# Editing a minibinder against a DUF374 domain-containing protein

The starting design is a 79-residue helical minibinder that lays its first three helices and a connecting loop against a DUF374 domain-containing protein from Desulfovibrionaceae. All structures and effects described here come from a prediction model's assessment of the interface, not from measurement.

Target sequence: MKLPPSLICPPLLALYRVWCRTLNFEEEGRAAVDVLWQERKPMVFALWHDELFPLMHVRRELEIVTVVSQSRDGEYLARVLQGLGLHTARGSSSRGGVKALLQAARMMQKQNLCGCVTVDGPRGPRHRVKEGAIFLAHRAKAPIVPIRLFMSRTKVFAKAWDKFQLPLPGSDVRVVFGAPYHTAENALESPRLEDERQRLEAKLEALA

Starting binder sequence: MSIFELFYVLFGAGFGVDYSAEDIELMQQLDEVRKEHGVELSPERADQLIDAYDAGDKEAFDAVVAAVEAEAEEAAANQ

In silico complex, binder last:
Amino acid sequence: MKLPPSLICPPLLALYRVWCRTLNFEEEGRAAVDVLWQERKPMVFALWHDELFPLMHVRRELEIVTVVSQSRDGEYLARVLQGLGLHTARGSSSRGGVKALLQAARMMQKQNLCGCVTVDGPRGPRHRVKEGAIFLAHRAKAPIVPIRLFMSRTKVFAKAWDKFQLPLPGSDVRVVFGAPYHTAENALESPRLEDERQRLEAKLEALA
Amino acid sequence: MSIFELFYVLFGAGFGVDYSAEDIELMQQLDEVRKEHGVELSPERADQLIDAYDAGDKEAFDAVVAAVEAEAEEAAANQ
Repeated sequence: MKLPPSLICPPLLALYRVWCRTLNFEEEGRAAVDVLWQERKPMVFALWHDELFPLMHVRRELEIVTVVSQSRDGEYLARVLQGLGLHTARGSSSRGGVKALLQAARMMQKQNLCGCVTVDGPRGPRHRVKEGAIFLAHRAKAPIVPIRLFMSRTKVFAKAWDKFQLPLPGSDVRVVFGAPYHTAENALESPRLEDERQRLEAKLEALA
Repeated sequence: MSIFELFYVLFGAGFGVDYSAEDIELMQQLDEVRKEHGVELSPERADQLIDAYDAGDKEAFDAVVAAVEAEAEEAAANQ
């Protein structure tokens, strides 16, 4: 994007809200999420990058921190997400990804926020879970909730690494929450980290 | 730029953060310090450990670990 964030973000936010209001949402498995949230138990939501577009509209009363890059595109996204009432963690120096994940974990515990991670982003490969959600959940002592979003009619960006899905106005969006689960206590130790990565990947694949 | 391209650039380019295999190793080391001492690392201490790791400064890294240990022992003694 070439324009200043303060100029472009308010119209983007308005456009996002209007676009999402045309969509027809159906949720499955939300009850377990609501129970944990009523008990003030933060969760880590884990989803595929290509499915993320409608998620921020359906979060309702959940308080969420998400991890956003320090790039200029990340600056625009962070402002839009903040306008939607989300918190963002971006890091502040070299190793920005590590610092952003640590910041998100601290915010989850100190401010009682849920985390949200697109597990194969920002550069893929598509539908291969990376370790970030596992690190965040383990660090925050929070369960992981896998999420899938199925959209009835989409513009698919076929040349993008993730084949990003933009739901057309008036489409149906089915949001499926998997059962919350905890990583093993030694989740970050090799080879257990790979086991946890594969476990999350299988759970995302099994949600249909 | 179409509306479709605008949303794609926004969400496709900005959501998430990158990390390398070396970043994973760093996260594992930070978790070992946290678990070994039973304390959450302050943002300042986490930044110090990361900066020492990036510099390859083992002595600085160990010094920060020692400071974390002292803080944990002091906190435990005051309970």

The binder's first helix sets Phe4, Phe7 and Phe11 into a hydrophobic target surface that includes Tyr16, Trp19 and Phe53. The following loop runs past target Val67 and Thr118, while the second and third helices meet a largely basic region bearing target Arg95, Arg106 and Arg139. Each mutant is built on, and compared with, the best design so far, called the template.

## Tyr19Leu

Per the model, binding after Tyr19Leu moves upward relative to the starting design. In the binder's loop, tyrosine hydrogen-bonds to the backbone of target Glu131 and Gly132. Leucine gives up these bonds, keeps target Leu101 and reaches Gly97 and Phe135, suggesting that a compact nonpolar side chain suits this patch. The mutant becomes the template.

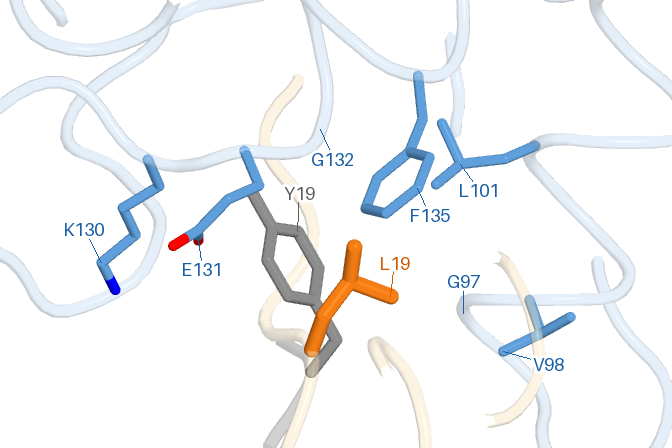
Tyr19Leu, with the old side chain gray, the new one orange, and target residues including Gly97, Leu101 and Phe135 blue. Dashes in these pictures mark polar contacts in a single prediction; some don't hold up in repeat predictions, and the text doesn't count them.

## Ser20Lys and Ile50Met

Computed against the template, Ser20Lys with Ile50Met is negative for binding. The loop serine grazes target Arg95, whereas lysine finds no lasting partner. In the third helix, methionine trades target Arg95 for Leu102, and binder Leu26 loses target Arg95 and Val98. Looser packing around this arginine may be the cost, and neither edit is kept.

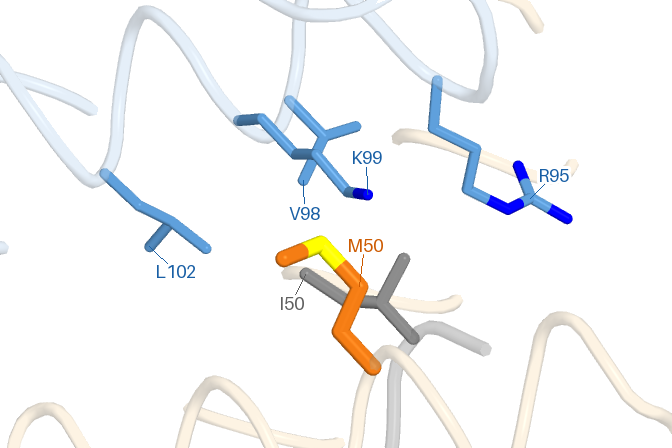
Ile50Met beside target Arg95, Val98, Lys99 and Leu102.

## Leu26Ile

The predicted outcome of Leu26Ile is no real change in binding. This second-helix position stays against target Arg95 but lets go of Val98, a contact that seems dispensable by itself. The template retains leucine.

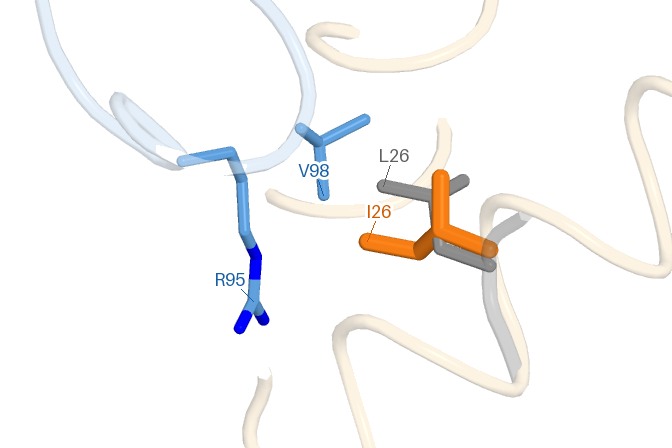
Leu26Ile beside target Arg95 and Val98.

## Leu41Glu

The likely effect of Leu41Glu is that binding gets neither stronger nor weaker. Leucine, in the loop before the third helix, only brushes target Arg139, while glutamate forms a salt bridge with it. The cost of stripping water from the charges may offset their attraction. The edit is set aside.

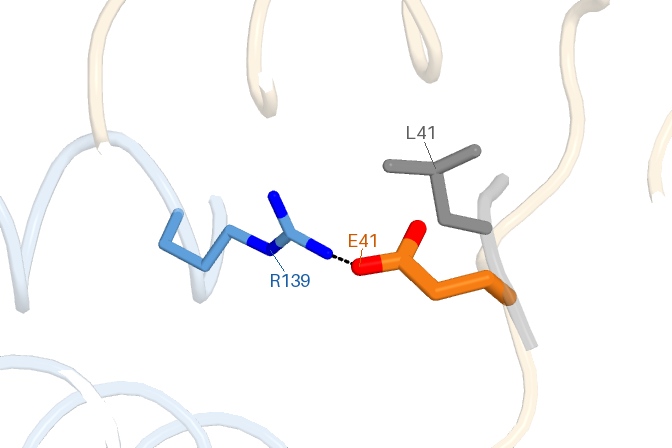
Leu41Glu beside target Arg139.

## Phe15Val, Val17Phe, Asp23Thr and Pro43Glu

Modelled binding moves sharply downward after Phe15Val, Val17Phe, Asp23Thr and Pro43Glu. In the binder's loop, Val15 no longer reaches target Met56 and Leu81, while the bulkier Phe17 spreads onto target Val67, Val117 and Gly132. Binder Thr23 forfeits a salt bridge to target Arg95, although Glu43 gains one to target Arg106. Lost hydrophobic burial is a plausible cause, but no edit is isolated. All are discarded.

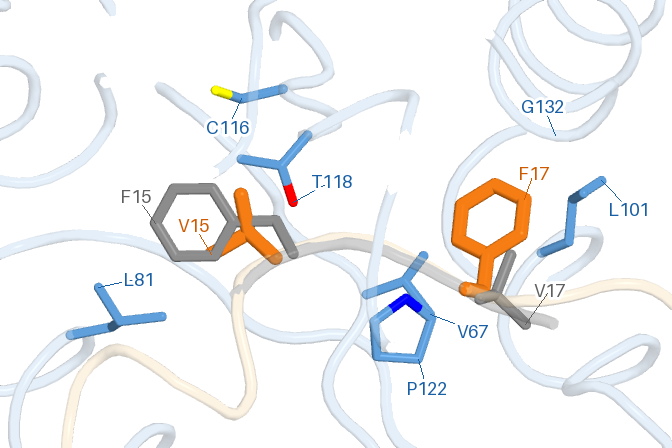
Phe15Val and Val17Phe among target residues including Val67, Leu81, Leu101 and Thr118.

## Val17Pro and Ala46Asp

Compared with the template, Val17Pro with Ala46Asp is computed to be positive for binding. Proline keeps target Gly97 and Leu101, adds Val67 and may stiffen the loop. In the third helix, alanine scarcely reaches target Leu102, whereas aspartate rests against it and forms salt bridges with target Arg106 and Arg139. Both edits enter the template.

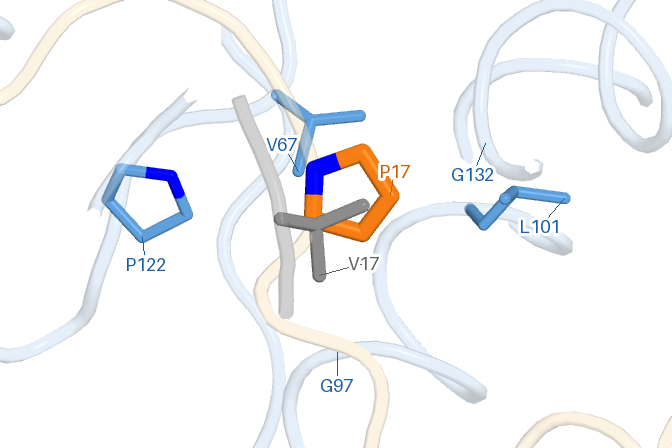
Val17Pro with nearby target residues including Val67, Gly97 and Leu101.

## Phe4Tyr, Phe11Ile, Phe15Trp and Leu19Arg

The predicted outcome of Phe4Tyr, Phe11Ile, Phe15Trp and Leu19Arg is a large loss of binding. Binder Phe11 nestles among target Tyr16, Leu52, Phe53, Leu77 and Phe164, of which isoleucine retains only Tyr16. Binder Tyr4 and Trp15 remain well surrounded, and Arg19 leaves target Gly97 and Val98 for a salt bridge with Glu131. An underfilled pocket at position 11 may contribute, though the effects cannot be separated. The template stands.

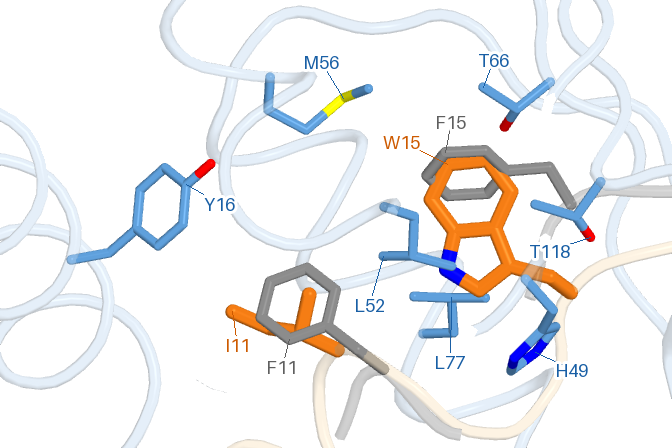
Phe15Trp and Phe11Ile among target residues including Tyr16, Leu52, Leu77 and Thr118.

## Leu6Ile, Asp18His, Lys35Arg and Pro43Glu

The expected effect of Leu6Ile, Asp18His, Lys35Arg and Pro43Glu is that binding gets stronger. Binder Ile6 still touches target Leu12, and Arg35 preserves the salt bridge to target Glu189. In the loop, His18 replaces a salt bridge to target Arg123 with packing and a hydrogen bond. In the third helix, Glu43 adds charge pairing with target Arg106, which proline cannot offer. The edits share the credit and all are carried forward.

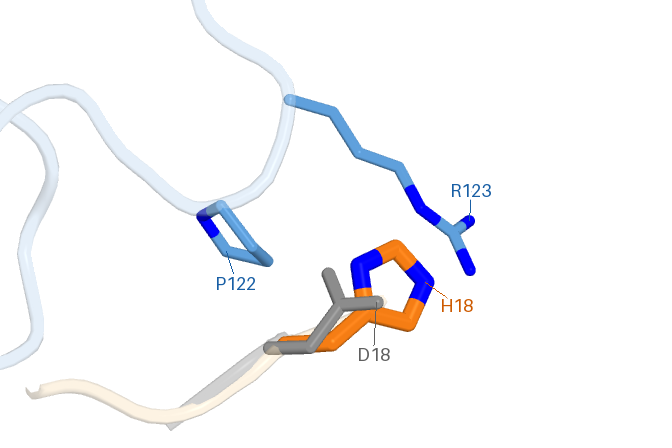
Asp18His beside target Pro122 and Arg123.

## Glu22Trp, Arg34Tyr, Glu40Asp and Asp46Trp

Per the model, binding falls steeply after Glu22Trp, Arg34Tyr, Glu40Asp and Asp46Trp. Binder Tyr34 removes a positive charge near target Lys141 and hydrogen-bonds to it. However, the tryptophans abandon salt bridges with target Arg95, Arg106 and Arg139, and the shorter Asp40 loses its bridge to target Lys141. This basic surface appears to need acidic partners within reach. None of the edits is kept.

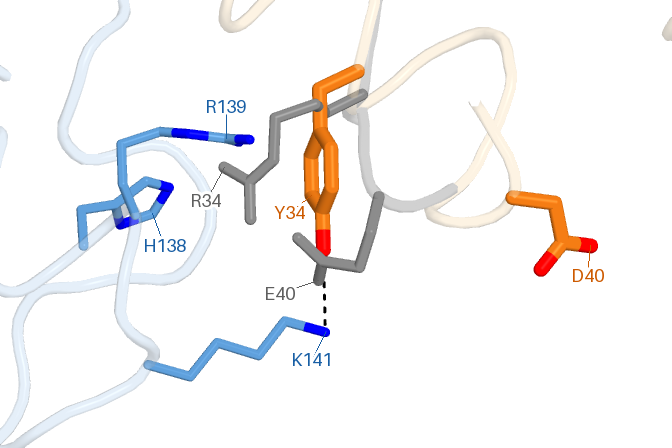
Arg34Tyr and Glu40Asp beside target His138, Arg139 and Lys141.

## Leu19Met and Gln28Glu

Computed against the template, Leu19Met with Gln28Glu is negative for binding. Methionine holds target Leu101 and Phe135 but loses Gly97. In the second helix, glutamate touches target Phe135 and drops glutamine's hydrogen bonds to target Ser190 and the Leu188 backbone. A carboxylate cannot donate hydrogen bonds as an amide does, which may explain part of the decline. The template is unchanged.

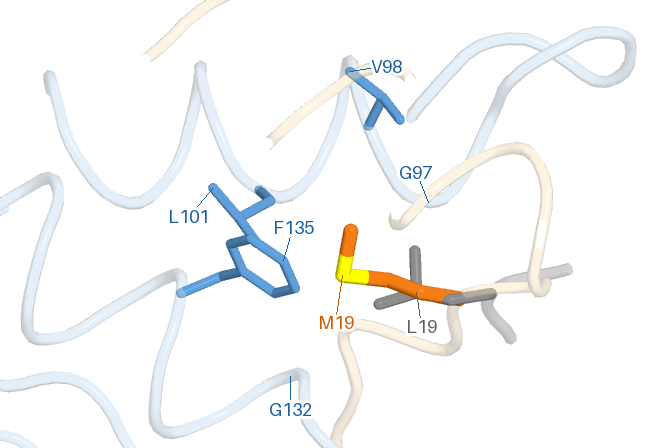
Leu19Met with nearby target residues including Gly97, Leu101 and Phe135.

## Asp46Ala

The predicted outcome of Asp46Ala is a loss of binding. Restoring the original alanine removes the salt bridges to target Arg106 and Arg139 and most of the contact with Leu102. Because the edit is made alone, it shows that the aspartate contributes in its own right, probably through its charge. Asp46 stays in the template.

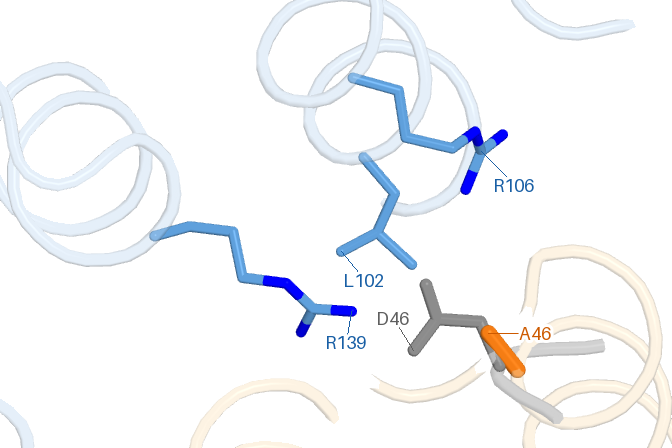
Asp46Ala beside target Leu102, Arg106 and Arg139.

## Glu73Ala

Glu73Ala is expected to make binding neither stronger nor weaker. The position lies in the binder's fourth helix, where neither side chain has a persistent contact with the target. The edit is not adopted.

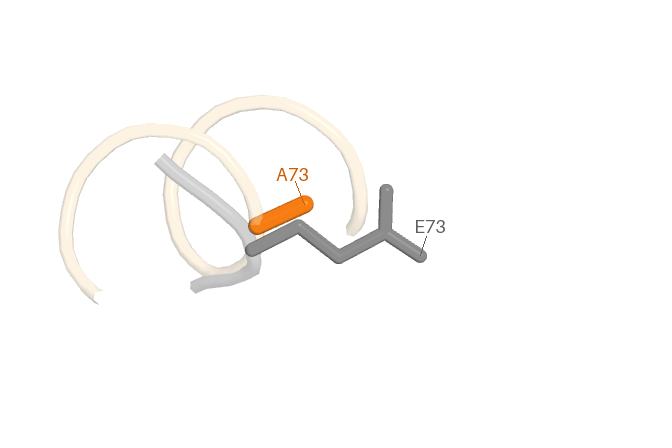
Glu73Ala, with no target residue near enough to be drawn.

## Asp31Glu and Leu41Gln

Modelled binding moves downward after Asp31Glu and Leu41Gln. The longer acid in the second helix keeps target Leu188 but loses the hydrogen bond to His138, and binder position 41 loses its backbone hydrogen bond to target Arg139. The His138 bond also disappears with Glu73Ala at no evident cost, so its loss alone is an unlikely explanation. Binder Glu43 additionally loses its salt bridge to target Arg106. Both edits are dropped.

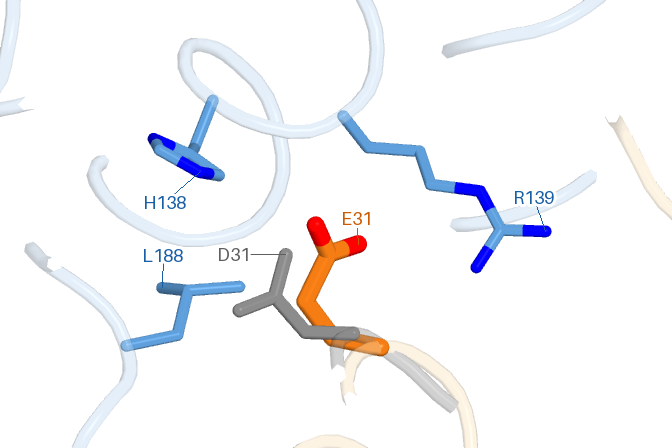
Asp31Glu beside target His138, Arg139 and Leu188.

## Phe4Tyr, Phe7Val, Arg34Trp and Tyr53Phe

Relative to the template, the computed result of Phe4Tyr, Phe7Val, Arg34Trp and Tyr53Phe is negative for binding. In the first helix, Tyr4 loses target Leu168, and Val7 gives up target Leu12, Leu15, Tyr16 and Trp19 while gaining Leu166. Binder Trp34 adds target Leu102 and Phe135, and binder Phe53 stays against target Arg95. Thinner packing along the first helix may outweigh the additions. The template stands.

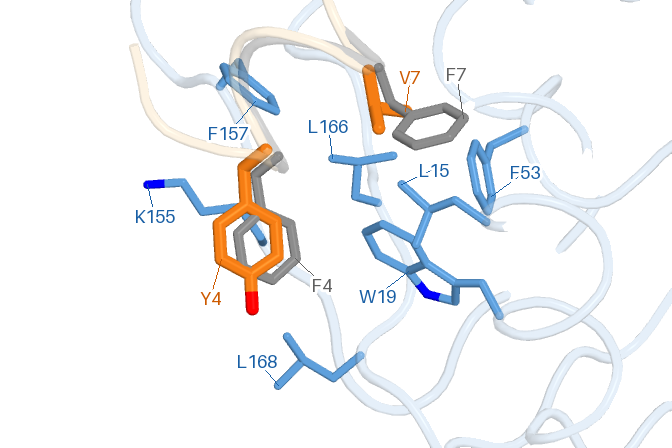
Phe4Tyr and Phe7Val among target residues including Leu15, Trp19, Phe53 and Leu166.

## Ile3Tyr, Phe11Leu, Leu41Tyr and Ile50Met

The predicted outcome of Ile3Tyr, Phe11Leu, Leu41Tyr and Ile50Met is a large loss of binding. Binder Tyr3 comes away from target Leu15, and Leu11 retains only target Phe53 from its pocket. Binder Tyr41 loses the backbone bond to target Arg139, and Met50 again leaves target Arg95. Both mutants with an aliphatic residue at position 11 fare very poorly, which suggests a need for the ring, although each carries other edits. Nothing is carried forward.

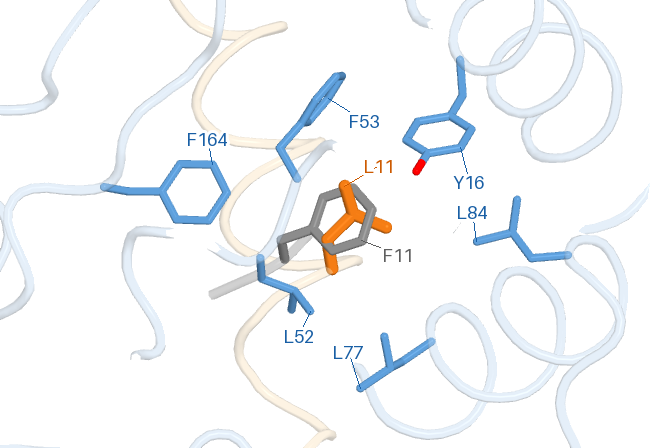
Phe11Leu among target residues including Tyr16, Leu52, Phe53, Leu77 and Phe164.

## The final design and what the target favors

The best design combines Leu6Ile, Val17Pro, Asp18His, Tyr19Leu, Lys35Arg, Pro43Glu and Ala46Asp. It is predicted to bind far better than the starting design, and its interface is modelled with confidence.

Final binder sequence: MSIFEIFYVLFGAGFGPHLSAEDIELMQQLDEVRREHGVELSEERDDQLIDAYDAGDKEAFDAVVAAVEAEAEEAAANQ

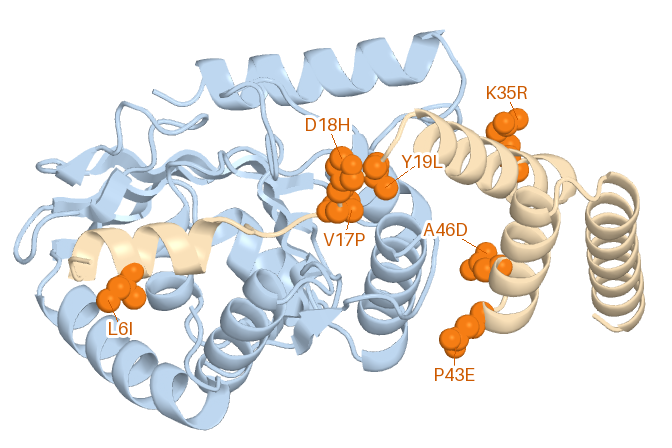
The final complex, with the target pale blue, the binder pale orange and side chains that differ from the start as orange spheres.

The predictions favor phenylalanine at binder positions 7, 11 and 15, filling the hydrophobic target surface around Tyr16, Phe53 and Leu77, although this evidence comes from combined edits. In the loop they favor leucine over tyrosine at position 19 and accommodate proline at 17.

Facing target Arg95, Arg106, Arg139 and Lys141, the favored binder is acidic. Its Asp46 has the most direct support, accompanied by Glu22, Asp23, Glu40 and Glu43, while Gln28 supplies hydrogen bonds and Ile50 nonpolar packing. An added salt bridge is not always a predicted gain, as position 41 shows. Above all, the predictions argue against shrinking the binder's central aromatic side chains or replacing its paired acids with nonpolar residues.